The target was a nickel transport protein from Desulfobotulus. Its binding site lay across a set of β-strands and adjoining loops, where aromatic side chains sat among polar and acidic ones.

Target sequence: MKFRKLLTVPLAIGFMSLPLTAMAHTPLFSCFDNADGTIYCEGGFSDGSTAAGVPVIVKNGKGEEIQRLVLSRTSDIEFEKPKGNYSVLFDGGEGHRIEIPGSQIFE

The starting design was an 85-residue minibinder: DRIYRVYLELLRVVVARFGSGYMQPANVDPEGPGYRAHRLALLIYREARRRGAYRRFERFAEEARSFDAAELLERLEAFYEELAQ

The predicted pose of the binder on its target:
């Protein structure tokens, strides 16, 4: 008589079988106009992970880089509002880039 | 950073109530409830850090776990106004 003692961890199988864990690792990037001549931006990912250290590139209306920054330990940055047209690029790598035109940055 | 972690917990509540779709550039709507809630949460976090109001912010974020979507937005607005006085 062969008695097979299978050590099963039903709890671990239950967790892995939860289809609700389909949350994507999607970049999140928001900018706000402080109305004092500066722009405040913050980043993150939809799974709650931080974007600290991710490059942020400020471009002029011609698409030229005019400032290069990195998100702080609190996943944010503050910079002087450019004169004229501009955009702000969150560069989290391929497939994780968000570019916000200055016209969509509100108070 | 402890106050930043409190802010992240509050954002998790915002995302749980409104989803994360409002954070995509194509879906930005400054009048939308998700965008407004996130903006208020950010303003609260910055003001709490500036004033050193850490315990008040922590208590609010804990209470926020029980708010539904309509209550969350209303309470965020009220708390920010109180905090910014």
């Amino acid at each position: 008589m062969k008695f097979r003692k299978l050590l099963t961890v039903p709890l671990a199988i239950g967790f892995m079988s939860l289809p609700l864990t389909a949350m994507a690792h999607t970049p999140l990037f928001s900018c706000f106009d402080n109305a004092d001549g500066t722009i405040y931006c913050e980043g993150g990912f939809s799974d709650g992970s931080t974007a600290a250290g991710v490059p942020v590139i400020v471009k002029n209306g011609k698409g030229e880089e005019i400032q290069r920054l990195v998100l702080s330990r609190t996943s944010d940055i503050e910079f002087e509002k450019p004169k004229g047209n501009y955009s702000v690029l969150f560069d989290g790598g391929e497939g994780h880039r968000i570019e916000i035109p200055g016209s969509q940055i509100f108070e | 950073d402890r106050i930043y972690r409190v802010y992240l917990e509050l954002l998790r509540v915002v995302v749980a109530r409104f989803g994360s779709g409002y954070m995509q550039p194509a879906n930005v709507d400054p009048e939308g409830p998700g965008y407004r809630a996130h903006r208020l949460a950010l303003l609260i976090y910055r003001e709490a850090r500036r004033r050193g109001a850490y315990r008040r912010f922590e208590r609010f974020a804990e209470e926020a776990r029980s708010f539904d979507a309509a209550e969350l937005l209303e309470r965020l607005e009220a708390f920010y106004e109180e905090l910014a006085q």

All structures were predicted, and changes in binding were computed from them rather than measured.

At the start, Y4 and Y7 in the binder's first helix met target T74 and E42, while loop residues M23, P25 and P30 rested on target L28, I98 and F106. In the second helix, Y35, R39 and L42 gathered around target F32, and H38 hydrogen-bonded to target E42. Each round mutated the best design so far, called the reference.

## Round 1: positions 7 and 46

The variant with Y to N at position 7 and R to W at position 46 was predicted to lose affinity. Binder Y7 had hydrogen-bonded to target E42, and R46, in the second helix, had contacted target N34, Y40 and E78. The variant could not be placed reliably, and either mutation may have been responsible.

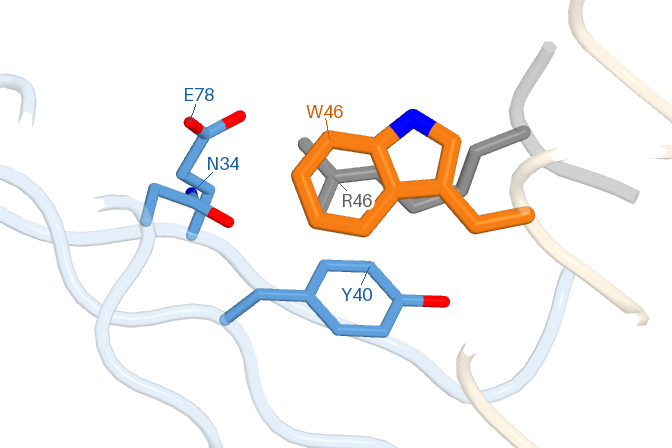
R to W at position 46 near target N34, Y40 and E78, with the old side chain gray, the new one orange and target residues blue. Only one of the repeated predictions is pictured each time, with dashes for its possible hydrogen bonds; the text goes by what most predictions agree on, which may be fewer bonds.

## Round 2: positions 4 and 30

The computed effect of Y to T at position 4 and P to M at position 30 on binding was negative. Binder Y4 had contacted target T74 and S75, and P30 had rested on target F106. The new arrangement was uncertain, but threonine's shorter reach or a loop loosened by losing proline could have mattered.

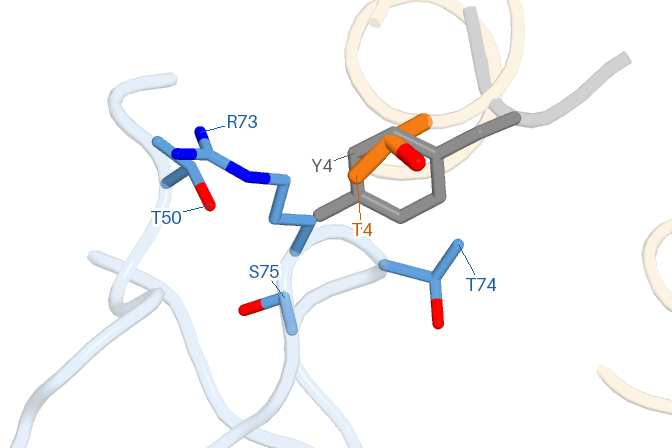
Y to T at position 4, near target T74 and S75.

## Round 3: position 46

The variant with R to Q at position 46 was a stronger predicted binder than the starting design and became the reference. Arginine's salt bridge to target E78 and hydrogen bond to target N34 disappeared, leaving glutamine grazing target Y40. Elsewhere, binder P25 reached target I100 and binder Y35 bonded to the backbone of target E107, while binder Y4 lost its bond to target S75. The smaller side chain may have let the interface settle differently.

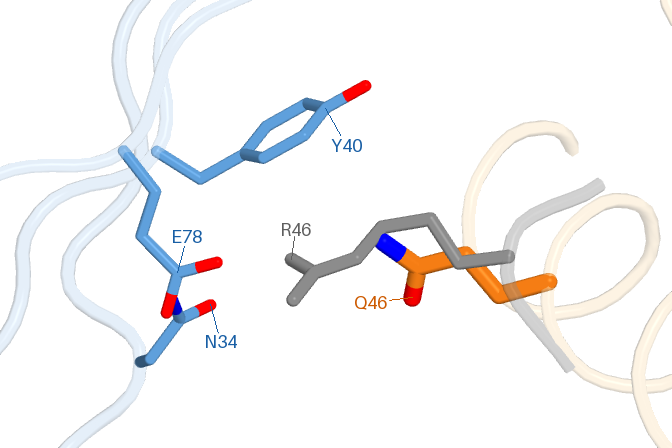
R to Q at position 46, near target N34, Y40 and E78.

## Round 4: positions 8 and 35

With L to F at position 8 and Y to N at position 35, the binder's predicted affinity fell sharply. L8, in the first helix, had made no steady target contact, whereas Y35 had lain against target F32 and F106 and bonded to nearby target backbone. No dependable binding geometry emerged. Losing that ring was a plausible cause, though it was not tested alone.

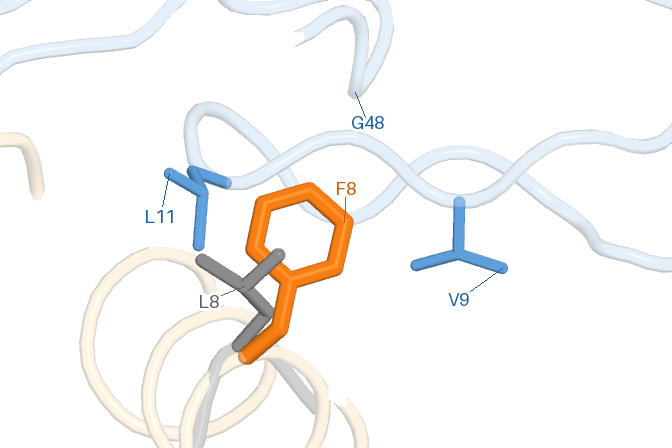
L to F at position 8, overlaid on the earlier pose near target V9, L11 and G48.

## Round 5: position 38

The effect of H to V at position 38 on modelled binding was strongly negative. Histidine had touched target F32 and hydrogen-bonded to target E42. The variant's placement was unresolved, but valine, short and nonpolar, probably could not serve both partners.

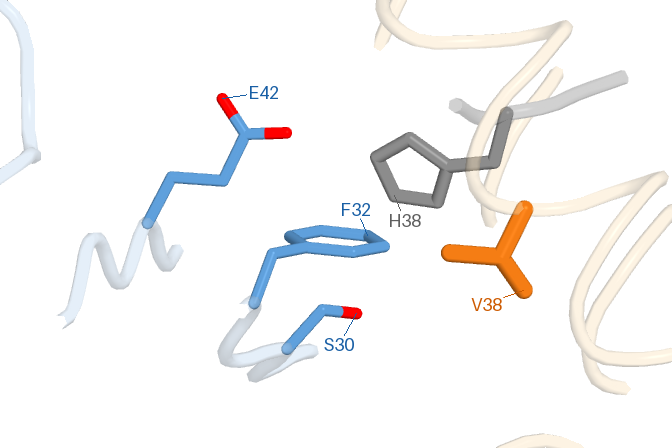
H to V at position 38, near target S30, F32 and E42.

## Round 6: positions 25 and 38

Set against the reference, the variant with P to N at position 25 and H to Y at position 38 was a stronger predicted binder, and both mutations were kept. The binder shifted on the target. Where proline had offered nonpolar contact with target I98 and I100, asparagine hydrogen-bonded to the backbone of target C31 and Q104 while still touching I100. Tyrosine retained histidine's partners and added a hydrogen bond to target S30. Either mutation, or both, could have supplied the gain.

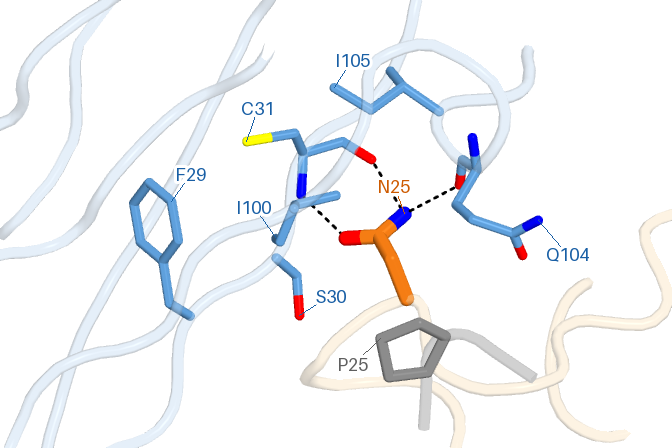
P to N at position 25 near target C31, I100 and Q104, with the old binder overlaid on the new pose.

## Round 7: positions 7 and 11

The variant with Y to W at position 7 and L to N at position 11 suffered a large predicted loss of affinity. In the first helix, tryptophan kept a hydrogen bond to target E42 but lacked tyrosine's packing, and asparagine lost leucine's faint contact with the same residue. Binder Y38 also lost its bond to E42, suggesting that the arrangement around this glutamate was easily disturbed.

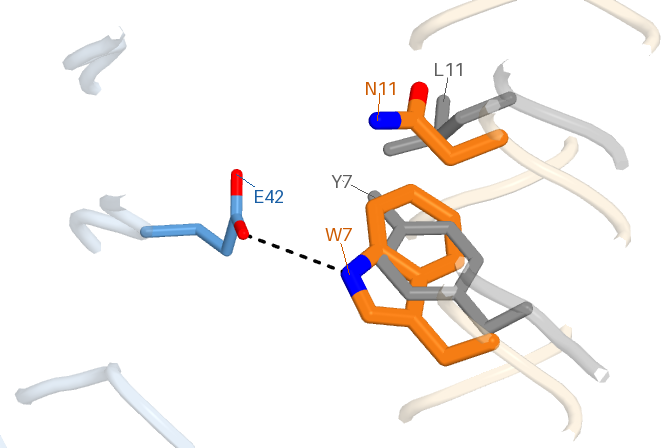
Y to W at position 7 and L to N at position 11, near target E42.

## Round 8: positions 24 and 25

Together, Q to V at position 24 and N to F at position 25 had a strongly negative effect on computed binding. Binder Q24 had hydrogen-bonded to the target backbone at P27, and N25 had done so at C31 and Q104. No trustworthy pose was found, perhaps because neither hydrophobic side chain could make such bonds.

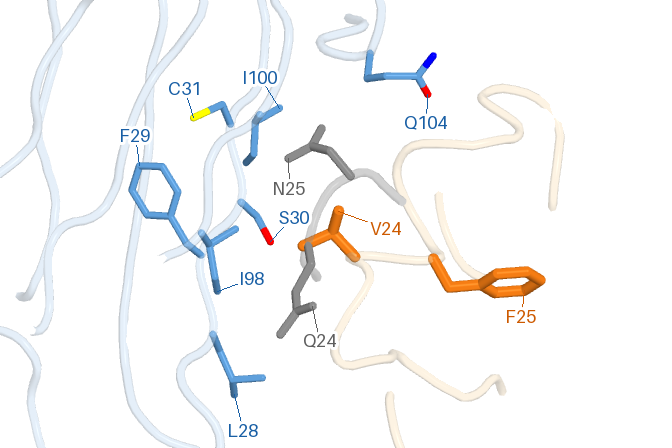
Q to V at position 24 and N to F at position 25, overlaid on the earlier pose near target C31, I98, I100 and Q104.

## Round 9: position 30

The variant with P to I at position 30 was predicted to be a much weaker binder than the reference. Isoleucine still lay against target F106, and new contacts formed elsewhere, but binder Y38 lost its hydrogen bond to target E42. Proline's rigidity may therefore have helped position the interface beyond its own loop.

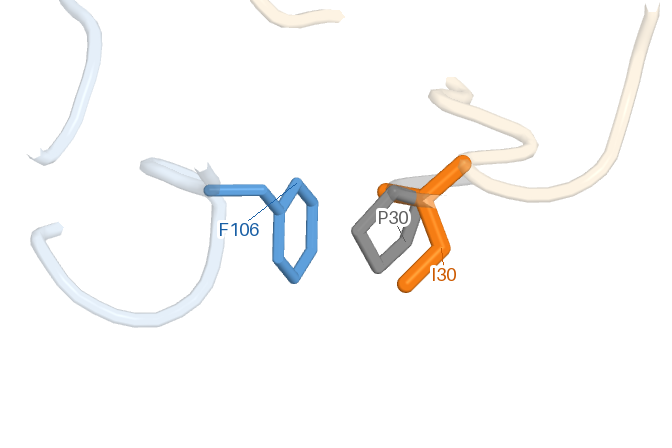
P to I at position 30, beside target F106.

## Round 10: position 8

With L to K at position 8, the binder lost much of its predicted affinity. Leucine had only brushed target G48, and the variant had no reliable placement, so contacts explained little. A charge here may have disturbed the binder's own packing.

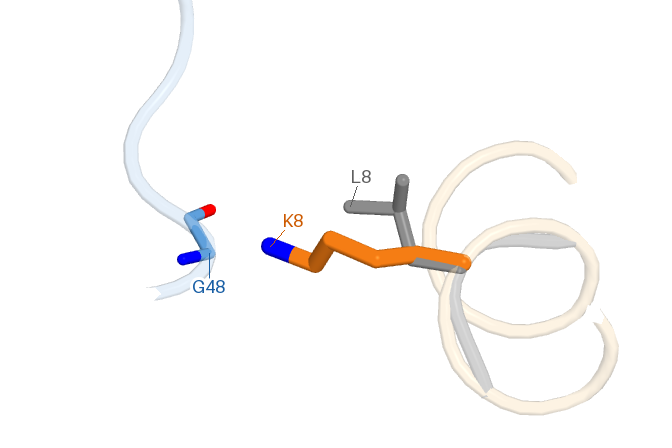
L to K at position 8, overlaid on the earlier pose near target G48.

## Round 11: positions 32 and 42

The computed effect of G to A at position 32 and L to V at position 42 on binding was positive, and this variant became the reference. Binder position 32, in the loop, made no steady target contact before or after, and valine kept leucine's contacts with target F32 and Y40. Farther along the second helix, Q46 gained a hydrogen bond to target N34 and R49 a salt bridge to target D76, although some loop contacts were lost. Valine may have let the helix sit closer, or alanine may have steadied the loop.

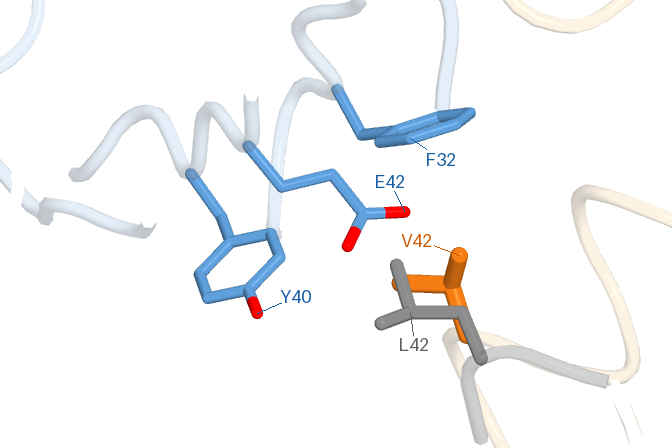
L to V at position 42, near target F32, Y40 and E42.

## Round 12: positions 20 and 38

The variant with S to I at position 20 and Y to H at position 38 was predicted to bind about as well as the reference, which stayed in place. Histidine gave up tyrosine's contacts with target S30, and the binder's loop lost hydrogen bonds to target S30 and C31. New contacts may have compensated, as binder I20 reached target L28, binder A26 met target I100 and binder V28 met target Q104.

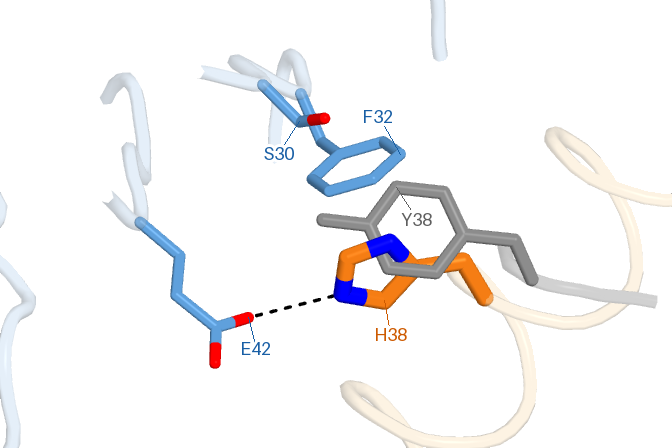
Y to H at position 38, near target S30, F32 and E42.

## Round 13: position 28

The variant with V to L at position 28 showed a steep drop in predicted affinity. Both side chains only skimmed target F106, but binder Q24 lost its backbone bond to target S30, and binder N25 its bonds to target C31 and Q104. The longer side chain seemed to have unsettled the neighbouring stretch of loop.

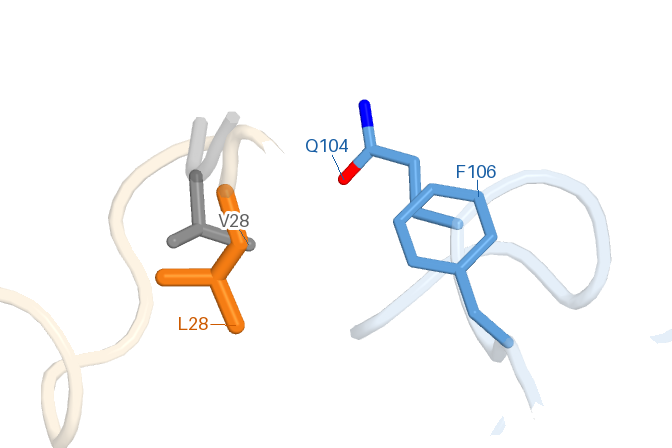
V to L at position 28, near target Q104 and F106.

## Round 14: position 46

The effect of Q to E at position 46 on modelled binding was strongly negative. Glutamine had hydrogen-bonded to target N34 and leaned on target Y40. The new geometry was uncertain, but glutamate is nearly the same size, so repulsion from target E78 or loss of the amide's hydrogen-bond donor was a likelier cause than crowding.

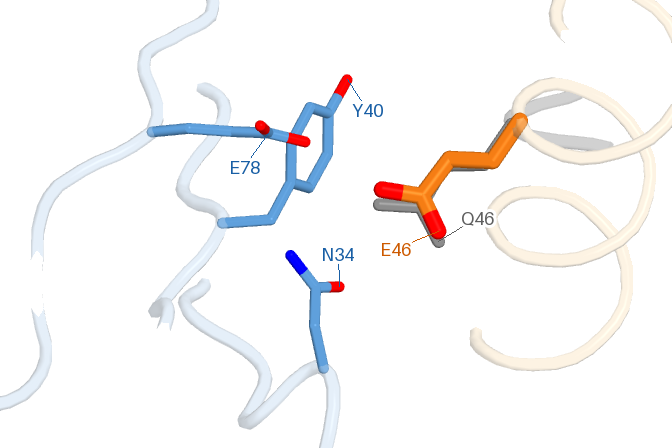
Q to E at position 46, overlaid on the earlier pose near target N34, Y40 and E78.

## Round 15: positions 39 and 49

Against the reference, the variant with R to Y at position 39 and R to I at position 49 was a far weaker predicted binder. The arginines had rested on target F32 and paired with target D76. The variant adopted a different pose, with tyrosine on target M23 and isoleucine just reaching target S30. One or both arginines had probably helped orient the helix.

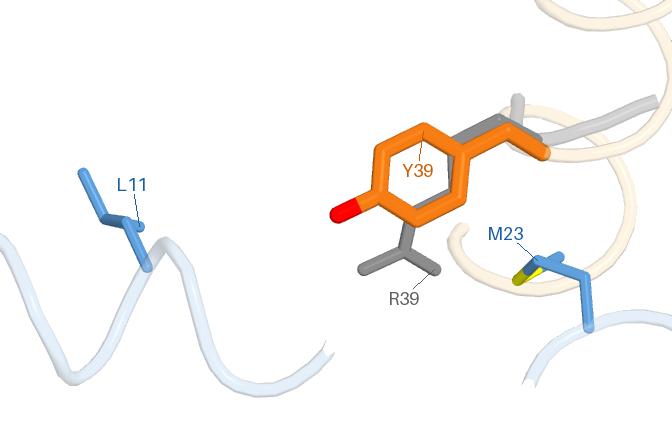
R to Y at position 39 near target L11 and M23, with the old binder overlaid on the new pose.

## Round 16: position 49

With R to K at position 49, the binder roughly kept its predicted affinity, and the reference was unchanged. Lysine made only glancing contact with target D76 in place of the salt bridge, and a few contacts elsewhere lapsed. That bridge thus appeared dispensable, at least while a positive charge remained.

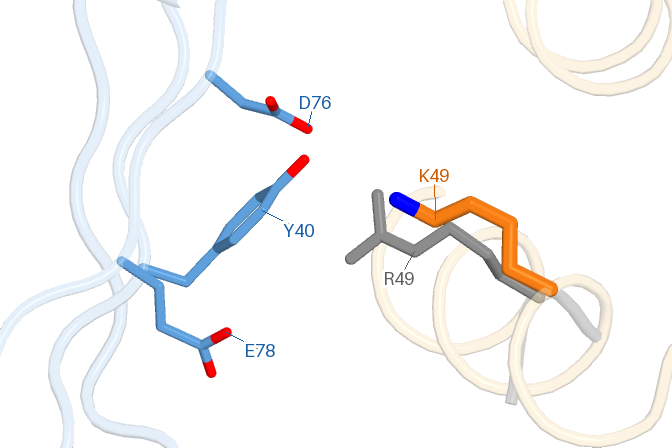
R to K at position 49, near target Y40, D76 and E78.

## Round 17: positions 20 and 67

The predicted effect of S to I at position 20 and F to M at position 67 on binding was strongly negative. Neither loop position held a steady target contact before or after, yet binder Q46 and R49 lost their bonds to target N34 and D76. Since I20 had been tolerated in round 12, an indirect effect of replacing F67 was plausible but unproven.

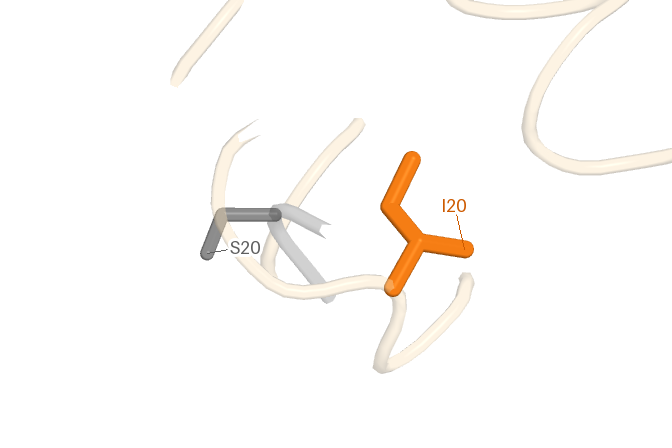
S to I at position 20, with the old binder overlaid on the new pose and no target residue close enough to draw.

## Round 18: positions 2 and 38

The variant with R to P at position 2 and Y to H at position 38 was a weaker predicted binder than the reference. As in round 12, histidine retained target F32 and E42, while bonds from the binder to target S30 and C31 were lost. Position 2 made no steady target contact in either form, though proline may have altered the start of the first helix.

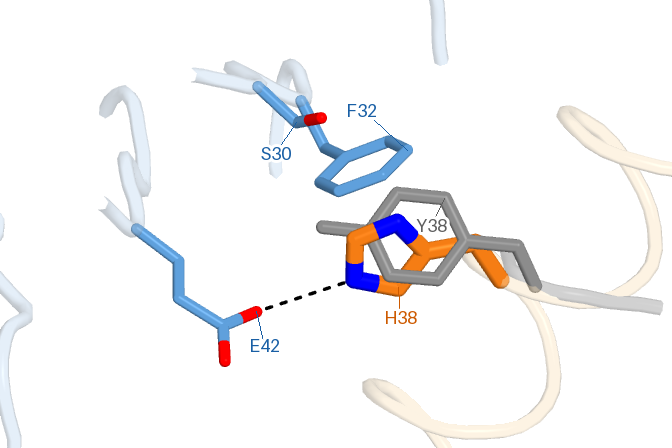
Y to H at position 38, beside target S30, F32 and E42.

## The resulting design

The best design was that of round 11, predicted to bind far better than the start and modelled with a confident interface. It carried P to N at position 25, G to A at 32, H to Y at 38, L to V at 42 and R to Q at 46.

Final sequence: DRIYRVYLELLRVVVARFGSGYMQNANVDPEAPGYRAYRLAVLIYQEARRRGAYRRFERFAEEARSFDAAELLERLEAFYEELAQ

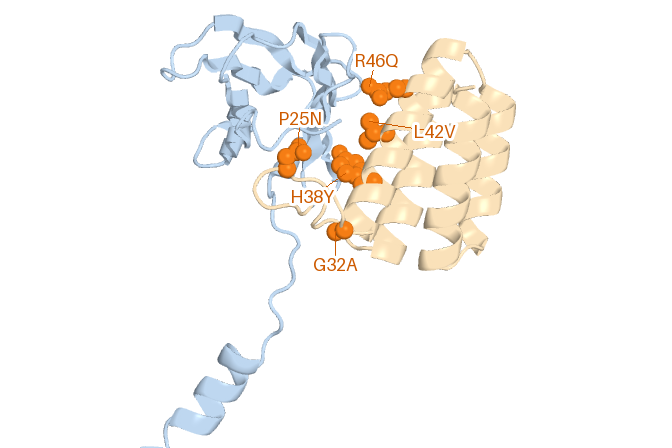
The final complex, with the target pale blue, the binder pale orange and side chains that differ from the start as orange spheres.

The predictions favored a second helix that covered target F32 and Y40 with Y35, R39 and a compact hydrophobic residue at 42. At binder position 38 they favored a hydrogen-bonding ring, with tyrosine reaching both target S30 and E42, while binder Y7 also held E42. Neutral glutamine was preferred at 46, and either arginine or lysine served at 49, opposite target D76. In the loop, the favored design had backbone bonds from positions 23 and 24 to target S30, an asparagine at 25 bonding to target backbone, and proline at 30 against target F106.

The clearest things to avoid, each predicted to be costly on its own, were lysine at binder position 8, leucine at 28, isoleucine at 30, valine at 38 and glutamate at 46. Paired mutations also argued, less directly, against hydrophobic residues at 24 and 25 and against replacing binder Y4, Y7, Y35, R39 or F67.